The target is a phasin domain-containing protein from Pyruvatibacter: MAAAKKTTTKKTTTRRRPSAKKAAPKSPIRTAAHTVIDTVEANVVDGFKAVRATVDAKDLQAALDIQRKYAETALKRTRQGAEKVSGIASKAVKEASEPLVKRVQDVRTRVETNVNEALGRAA

The starting design is a 73-residue minibinder: SEVETIIELVSELVSFAKEFVEFQQDFISKIEKLASKGSSRKDLIELAETFEAEYEEKFAGKIGKIAKKVDED

The two are predicted to dock like this:
């Protein structure tokens, strides 16, 4: 009569730790949208900062260094954001249809192509 | 479905990033040209002012569009 248990880890117990920061982030769409907005906003804000730093640079080579560093940072940030959102899509598709999986991979490829063309891949 | 919406958000990010990076690379190329010619900082400031105006016009509206999508939650 010592039977093994079937399901023991199905218990979702509410803890004393309420995460009442703001609205509870629930939907993958909301998380994805926030990731996109954060990525674009950071790139745009940093772009203005880079232009201002370029104006204040002591010479043209310093200006170039500022812009190259910004471009590299912005491209890495964009890649990270796209990978994060693509990962959200992959997790949301438990029984992924092959067309949806292919579309996610296609978008990742487009991100890498755009980044590589723009920077020349560390030339 | 919701997965398709998320995929569209990724597509929008990629499209935006492509335009953004192309503008940035054009700016870098122009700075490189000024540097190779030994141009002055006055020329750099003029170039930067032109770039800043185009940058604001193209991207300020896109920030608003993205913020609006988040608000439609």
């Amino acid at each position: 009569m010592a039977a093994a248990k079937k399901t023991t880890t199905k218990k979702t117990t509410t803890r004393r730790r309420p995460s009442a920061k703001k609205a509870a982030p629930k939907s993958p769409i909301r998380t994805a949208a926030h990731t996109v907005i954060d990525t674009v906003e950071a790139n745009v804000v940093d772009g203005f900062k880079a232009v201002r730093a370029t104006v204040d640079a002591k010479d043209l080579q310093a200006a170039l260094d500022i812009q190259r560093k910004y471009a590299e940072t912005a491209l890495k940030r964009t890649r990270q954001g796209a990978e994060k959102v693509s990962g959200i899509a992959s997790k949301a598709v438990k029984e992924a249809s092959e067309p949806l999986v292919k579309r996610v991979q296609d978008v990742r490829t487009r991100v890498e192509t755009n980044v590589n063309e723009a920077l020349g891949r560390a030339a | 479905s919701e997965v398709e919406t998320i995929i569209e958000l990724v597509s929008e990010l990629v499209s935006f990033a492509k335009e953004f990076v192309e503008f940035q690379q054009d700016f870098i190329s122009k700075i490189e040209k000024l540097a190779s010619k030994g141009s002055s900082r006055k020329d750099l400031i003029e170039l930067a002012e032109t770039f800043e105006a185009e940058y604001e016009e193209k991207f300020a509206g896109k920030i608003g569009k993205i913020a609006k999508k988040v608000d439609e939650d």

The site is a long, mostly nonpolar surface formed by the target's helices. The binder's first helix runs along it, from the target's I29 past V36 and Y70 to L60, and its second helix returns past the target's V51, F48 and I37. Every structure and every effect on binding described here comes from computation, with no experiment behind it.

## Positions 41 and 51

Is R41P+F51W an upgrade on the starting design? No, it is predicted to be more of a sidegrade, so the start remains our baseline.

In the binder's second helix, R41 hydrogen-bonds to the backbone of the target's A57, which proline cannot do. The larger W51 keeps the target's V51 and also reaches its F48. Gain and loss may cancel, though contacts shift elsewhere too.

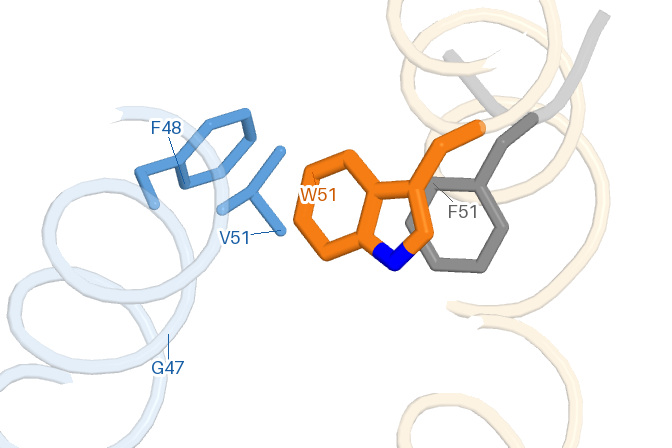
F51W beside the target's G47, F48 and V51, with the old binder overlaid on the new pose, the old side chain gray, the new one orange and target residues blue. Dashes in these pictures mark polar contacts in a single prediction; the description keeps to bonds found in a majority of the models.

## Positions 13 and 21

Does L13F+V21M make this binder stickier to the target? Yes, it is predicted to be stickier, and it becomes the baseline.

Both mutations lie in the first helix. F13 keeps leucine's contacts with the target's V36, T39, G81 and A82 and adds V40. M21 holds on to the target's L75 and trades A118 for A74. Larger nonpolar side chains plausibly fill this surface better, especially beside a glycine and alanines, but we cannot divide the credit.

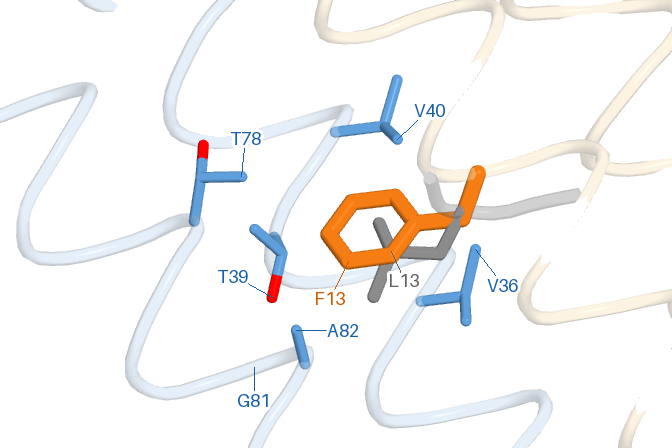
L13F among the target's V36, T39, V40, T78, G81 and A82.

## Positions 6 and 67

True or false: with I6M+A67L, the binder is expected to bind less well than the baseline. True, predicted binding is weaker.

M6 keeps isoleucine's contacts with the target's P28, I29 and A89 and adds I88. In the second helix, L67 rests against the target's I37, which alanine only grazed. These added contacts do not explain the decline.

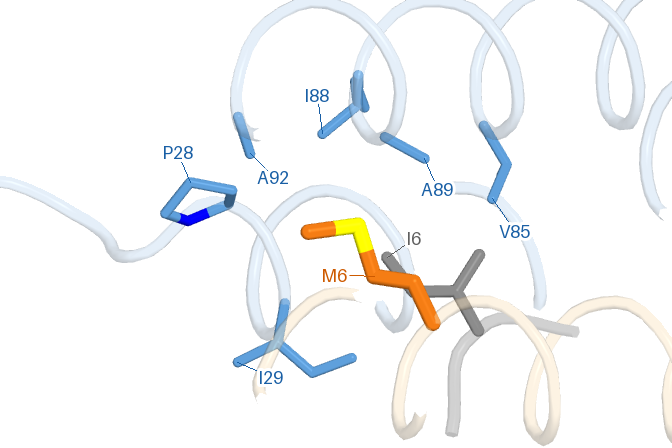
I6M with the target's P28, I29, V85, I88, A89 and A92.

## Positions 2 and 16

Is E2D+F16H an upgrade? No, the prediction is a downgrade.

D2 still meets the target's I29, and H16 still meets its V40, while the binder's M21 loses the target's A74 and its F51 loses V51. Histidine is more polar than phenylalanine and may be a poorer neighbor for valine, although the shorter acid could also contribute.

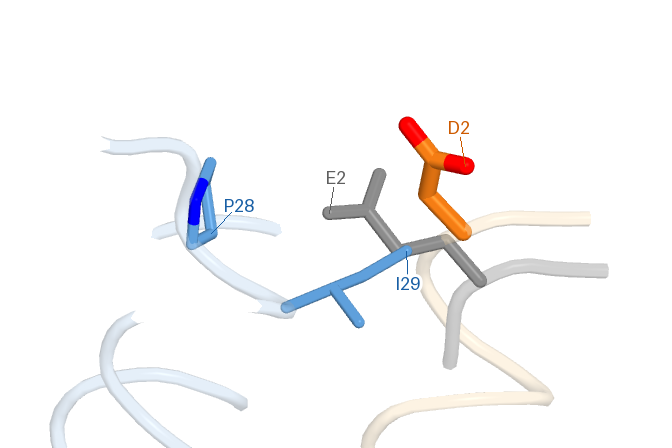
E2D next to the target's P28 and I29.

## Positions 20 and 24

Does F20I+Q24R make the binder stickier? No, it is modelled as less sticky.

These residues sit a turn apart in the first helix. F20 lies against the target's N43 and Y70, whereas isoleucine only skims V44 and Y70. R24 preserves glutamine's hydrogen bond to the target's Q67 and its contact with Y70. Losing the broad aromatic ring looks the likelier cost.

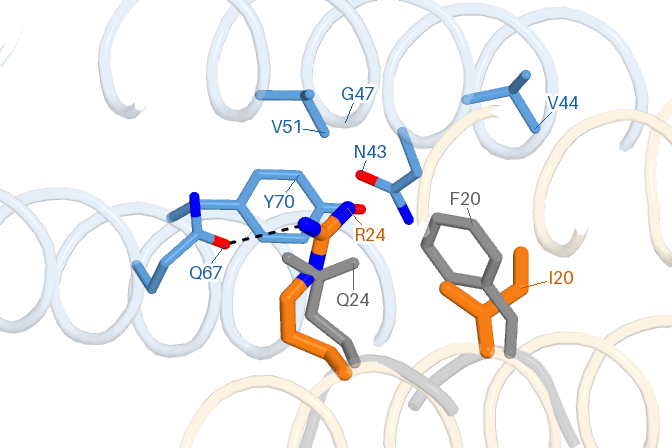
Q24R and F20I near the target's N43, V44, G47, V51, Q67 and Y70.

## Position 52

True or false: with E52Q, the binder no longer matches the baseline in predicted binding. False; it is computed to bind about as well, and the baseline stands.

In the second helix, E52 touches the target's F48 and forms a salt bridge with its R52. Glutamine, similar in size but neutral, keeps only the F48 contact. The bridge apparently adds little, as is common for charge pairs exposed to water.

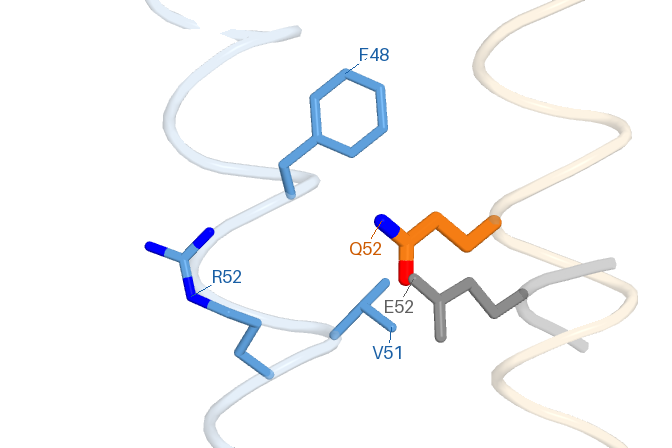
E52Q beside the target's F48, V51 and R52.

## Positions 24 and 55

Is Q24K+Y55W an upgrade? No, it is a large predicted downgrade.

K24 gives up glutamine's hydrogen bond to the target's Q67 and its contact with Y70, and merely brushes A71. In the second helix, Y55 covers the target's V44, G47 and F48 and hydrogen-bonds to the backbone of V44. Tryptophan, bulkier and lacking the hydroxyl, loses that bond and G47. Either mutation could be costly.

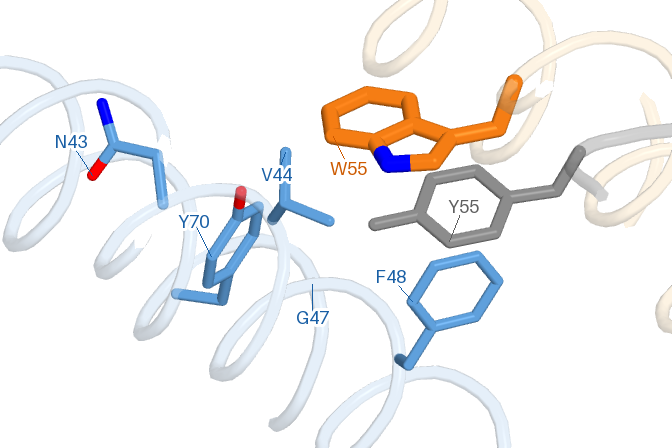
Y55W with the target's N43, V44, G47, F48 and Y70.

## Positions 7 and 56

Does I7N+E56D make the binder stickier? No, it is predicted to be far less sticky.

I7 leans on the target's R103, which asparagine hardly reaches, while D56 keeps glutamate's contact with the target's F48. So small a change in contacts does not account for so large a drop. Both new residues favor helices less than those they replace, which may matter.

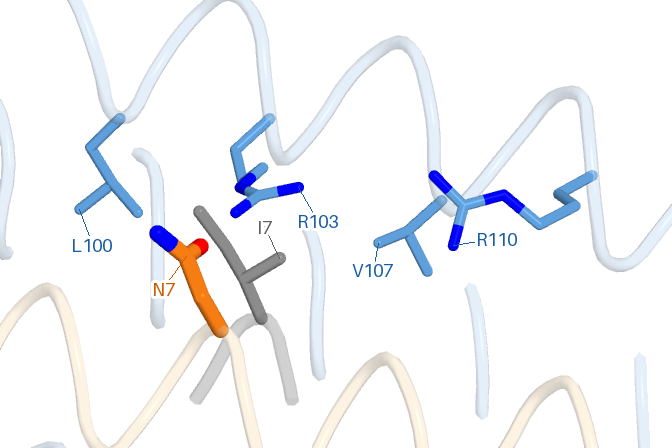
I7N near the target's L100, R103, V107 and R110.

## Positions 2 and 6

True or false: with E2K+I6A, the binder should bind less well than the baseline. True, its computed binding weakens.

Near the binder's N-terminus, I6 fits among the target's P28, I29 and A89. Alanine loses P28 and scarcely reaches the other two, and K2 loosens glutamate's contact with I29. Together they probably leave this nonpolar patch poorly covered.

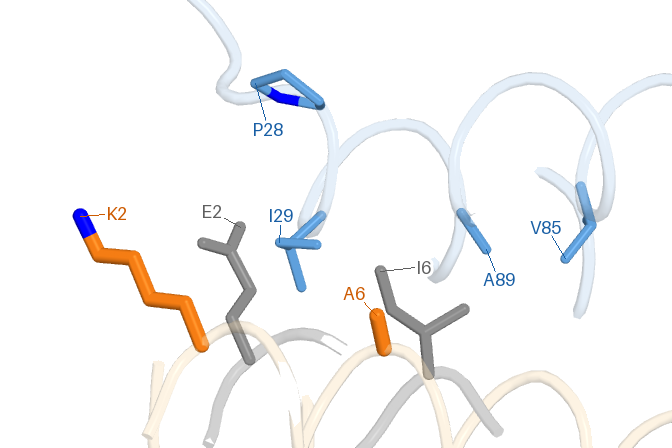
I6A and E2K with the target's P28, I29, V85 and A89.

## Positions 16 and 32

Is F16S+E32S an upgrade? No, it is modelled as a downgrade.

Serine at 16 loses phenylalanine's hold on the target's V40. Farther along the first helix, E32 rests on the target's L64 and forms a salt bridge with R68; serine loses the bridge and most of the L64 contact. It seems too short for either position, though their separate costs are unknown.

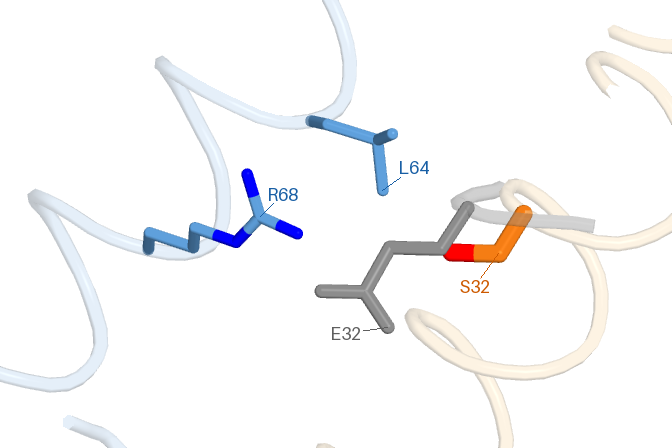
E32S beside the target's L64 and R68.

## Position 24

Does Q24R alone make the binder stickier? Yes, stickier by prediction, and it becomes the new baseline.

Arginine keeps the hydrogen bond to the target's Q67 and the contact with Y70. It also reaches the target's G47, lying against it and hydrogen-bonding to its backbone. Its length and several hydrogen-bond donors seem to let it span two target helices. Since F20I+Q24R fell short on the same baseline, we can now trace that loss to F20I.

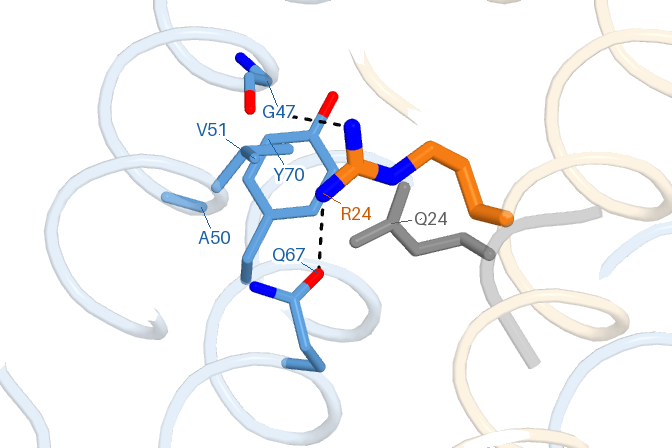
Q24R among the target's G47, A50, V51, Q67 and Y70.

## Positions 55 and 70

True or false: with Y55W+V70A, predicted binding falls below the baseline. True, and by a wide margin.

W55 again loses the target's G47 and the bond to the V44 backbone, and the binder's R24 loses its own hold on G47. Near the binder's C-terminus, V70 contacts the target's R30 and A33, but alanine only grazes A33 and I37. Two large drops now share Y55W, which makes it suspect, although it never appears alone.

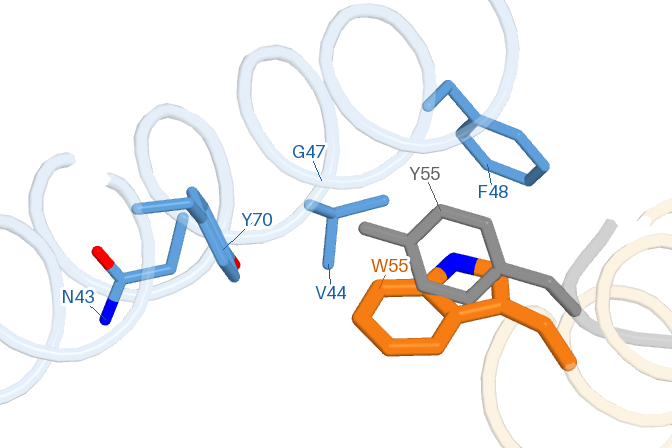
Y55W against the target's N43, V44, G47, F48 and Y70.

## Another residue at position 24

Is R24H an upgrade? No, the computation makes it a downgrade.

Histidine keeps the contact with the target's Y70 but loses the hydrogen bonds to Q67 and the G47 backbone. Its short, rigid side chain probably cannot span that gap. Charge alone is unlikely to be arginine's advantage, since lysine made neither bond.

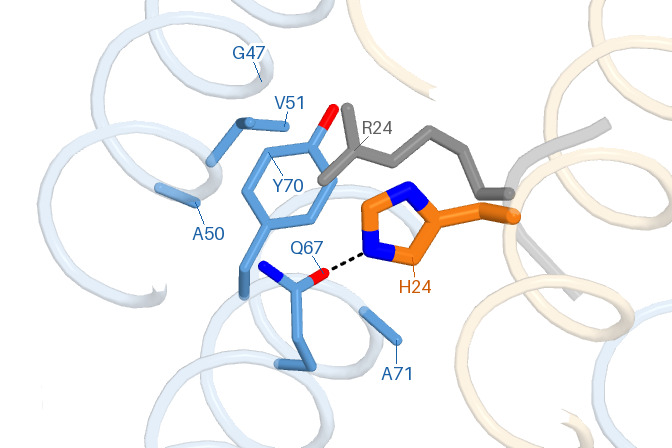
R24H with the target's G47, A50, V51, Q67, Y70 and A71.

## Positions 11 and 14

Does S11K+V14L make the binder stickier? Yes, it is expected to be stickier, and we carry both mutations forward.

S11 only brushed the target's V107, and K11 has no lasting partner. V14 rested on the target's V111, whereas L14 just grazes A82. The binder's V10 also loses V107, so the contacts do not explain the gain. Lysine and leucine favor helices more than serine and valine do, and may steady the first helix.

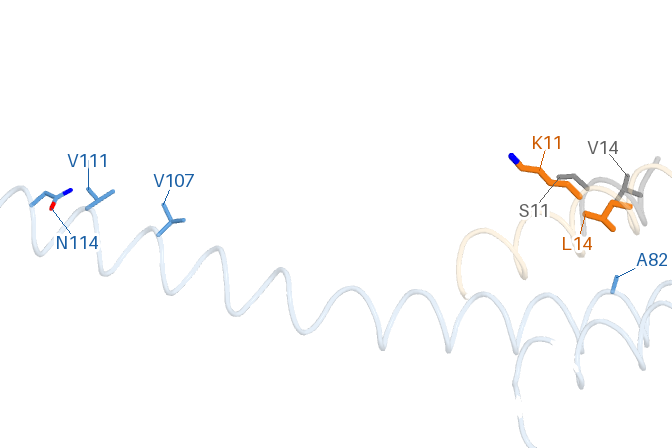
V14L and S11K near the target's A82, V107, V111 and N114.

## Positions 39 and 63

True or false: with S39G+I63Y, the binder is predicted to bind less well than the baseline. False; modelled binding is about the same, and we keep the baseline.

In the loop between the binder's helices, serine and glycine both make only glancing contact with the target's L60. Y63 settles against the target's V40 and E41, which isoleucine hardly reached, but the binder's I66 loses the target's V36. These shifts may offset each other.

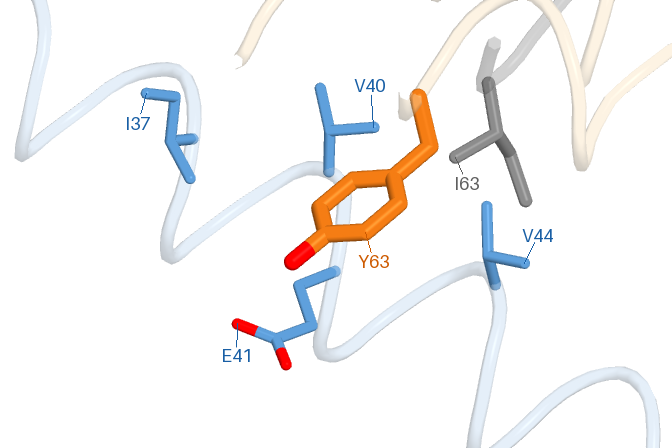
I63Y beside the target's I37, V40, E41 and V44.

## Positions 6 and 52

Is I6K+E52D an upgrade? No, it is a steep predicted downgrade.

The binder can no longer be placed reliably, so we have no new contacts to read. I6 sat among the target's P28, I29, I88 and A89, a nonpolar setting that should suit charged lysine poorly. The shorter D52 may also disturb glutamate's contacts with the target's F48 and R52.

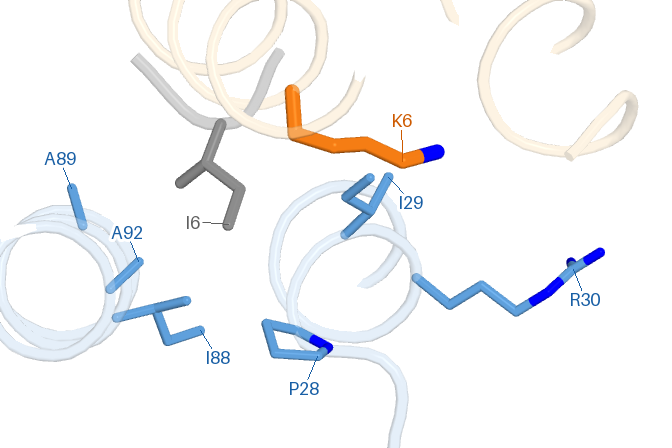
I6K, with the variant overlaid on the earlier design's pose, near the target's P28, I29, R30, I88, A89 and A92.

## What this target wants

The best design overall carries S11K+L13F+V14L+V21M+Q24R: SEVETIIELVKEFLSFAKEFMEFRQDFISKIEKLASKGSSRKDLIELAETFEAEYEEKFAGKIGKIAKKVDED

It is predicted to bind far better than the start, with a confidently modelled interface.

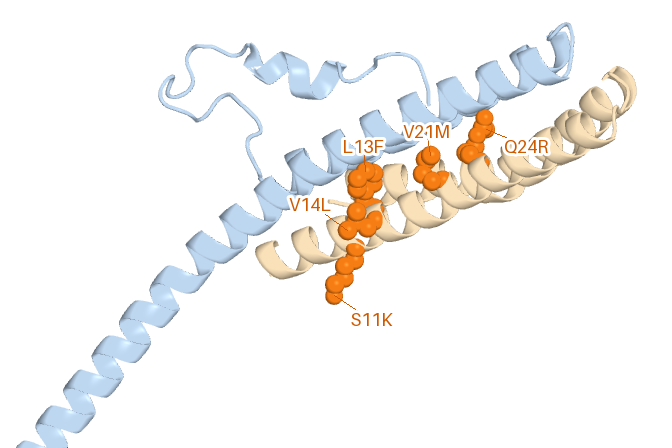
The whole final complex, with the target pale blue, the binder pale orange and the side chains that differ from the start as orange spheres.

The predictions favor a nonpolar stripe along the binder's first helix: isoleucine at 6, phenylalanine at 13, 16 and 20, and methionine at 21, covering the target's I29, V36, V40, Y70 and L75. They also favor K11 with L14, as a pair and for reasons that remain unclear.

Among polar contacts, the best support is for arginine at binder position 24, linking the target's Q67 and G47 backbone. In the second helix, the predictions favor keeping Y55, which covers the target's G47 and F48 and hydrogen-bonds to the nearby backbone. The charge at binder position 52 seems dispensable, and designs with larger rings at 51 or 63 bring no net gain.

The clearest things to avoid are histidine at 24 and isoleucine at 20. Evidence from paired mutations also argues against tryptophan at 55, lysine at 24, replacing I6, polar residues at 7 or 16, and shortening the binder's E32, E56 or V70.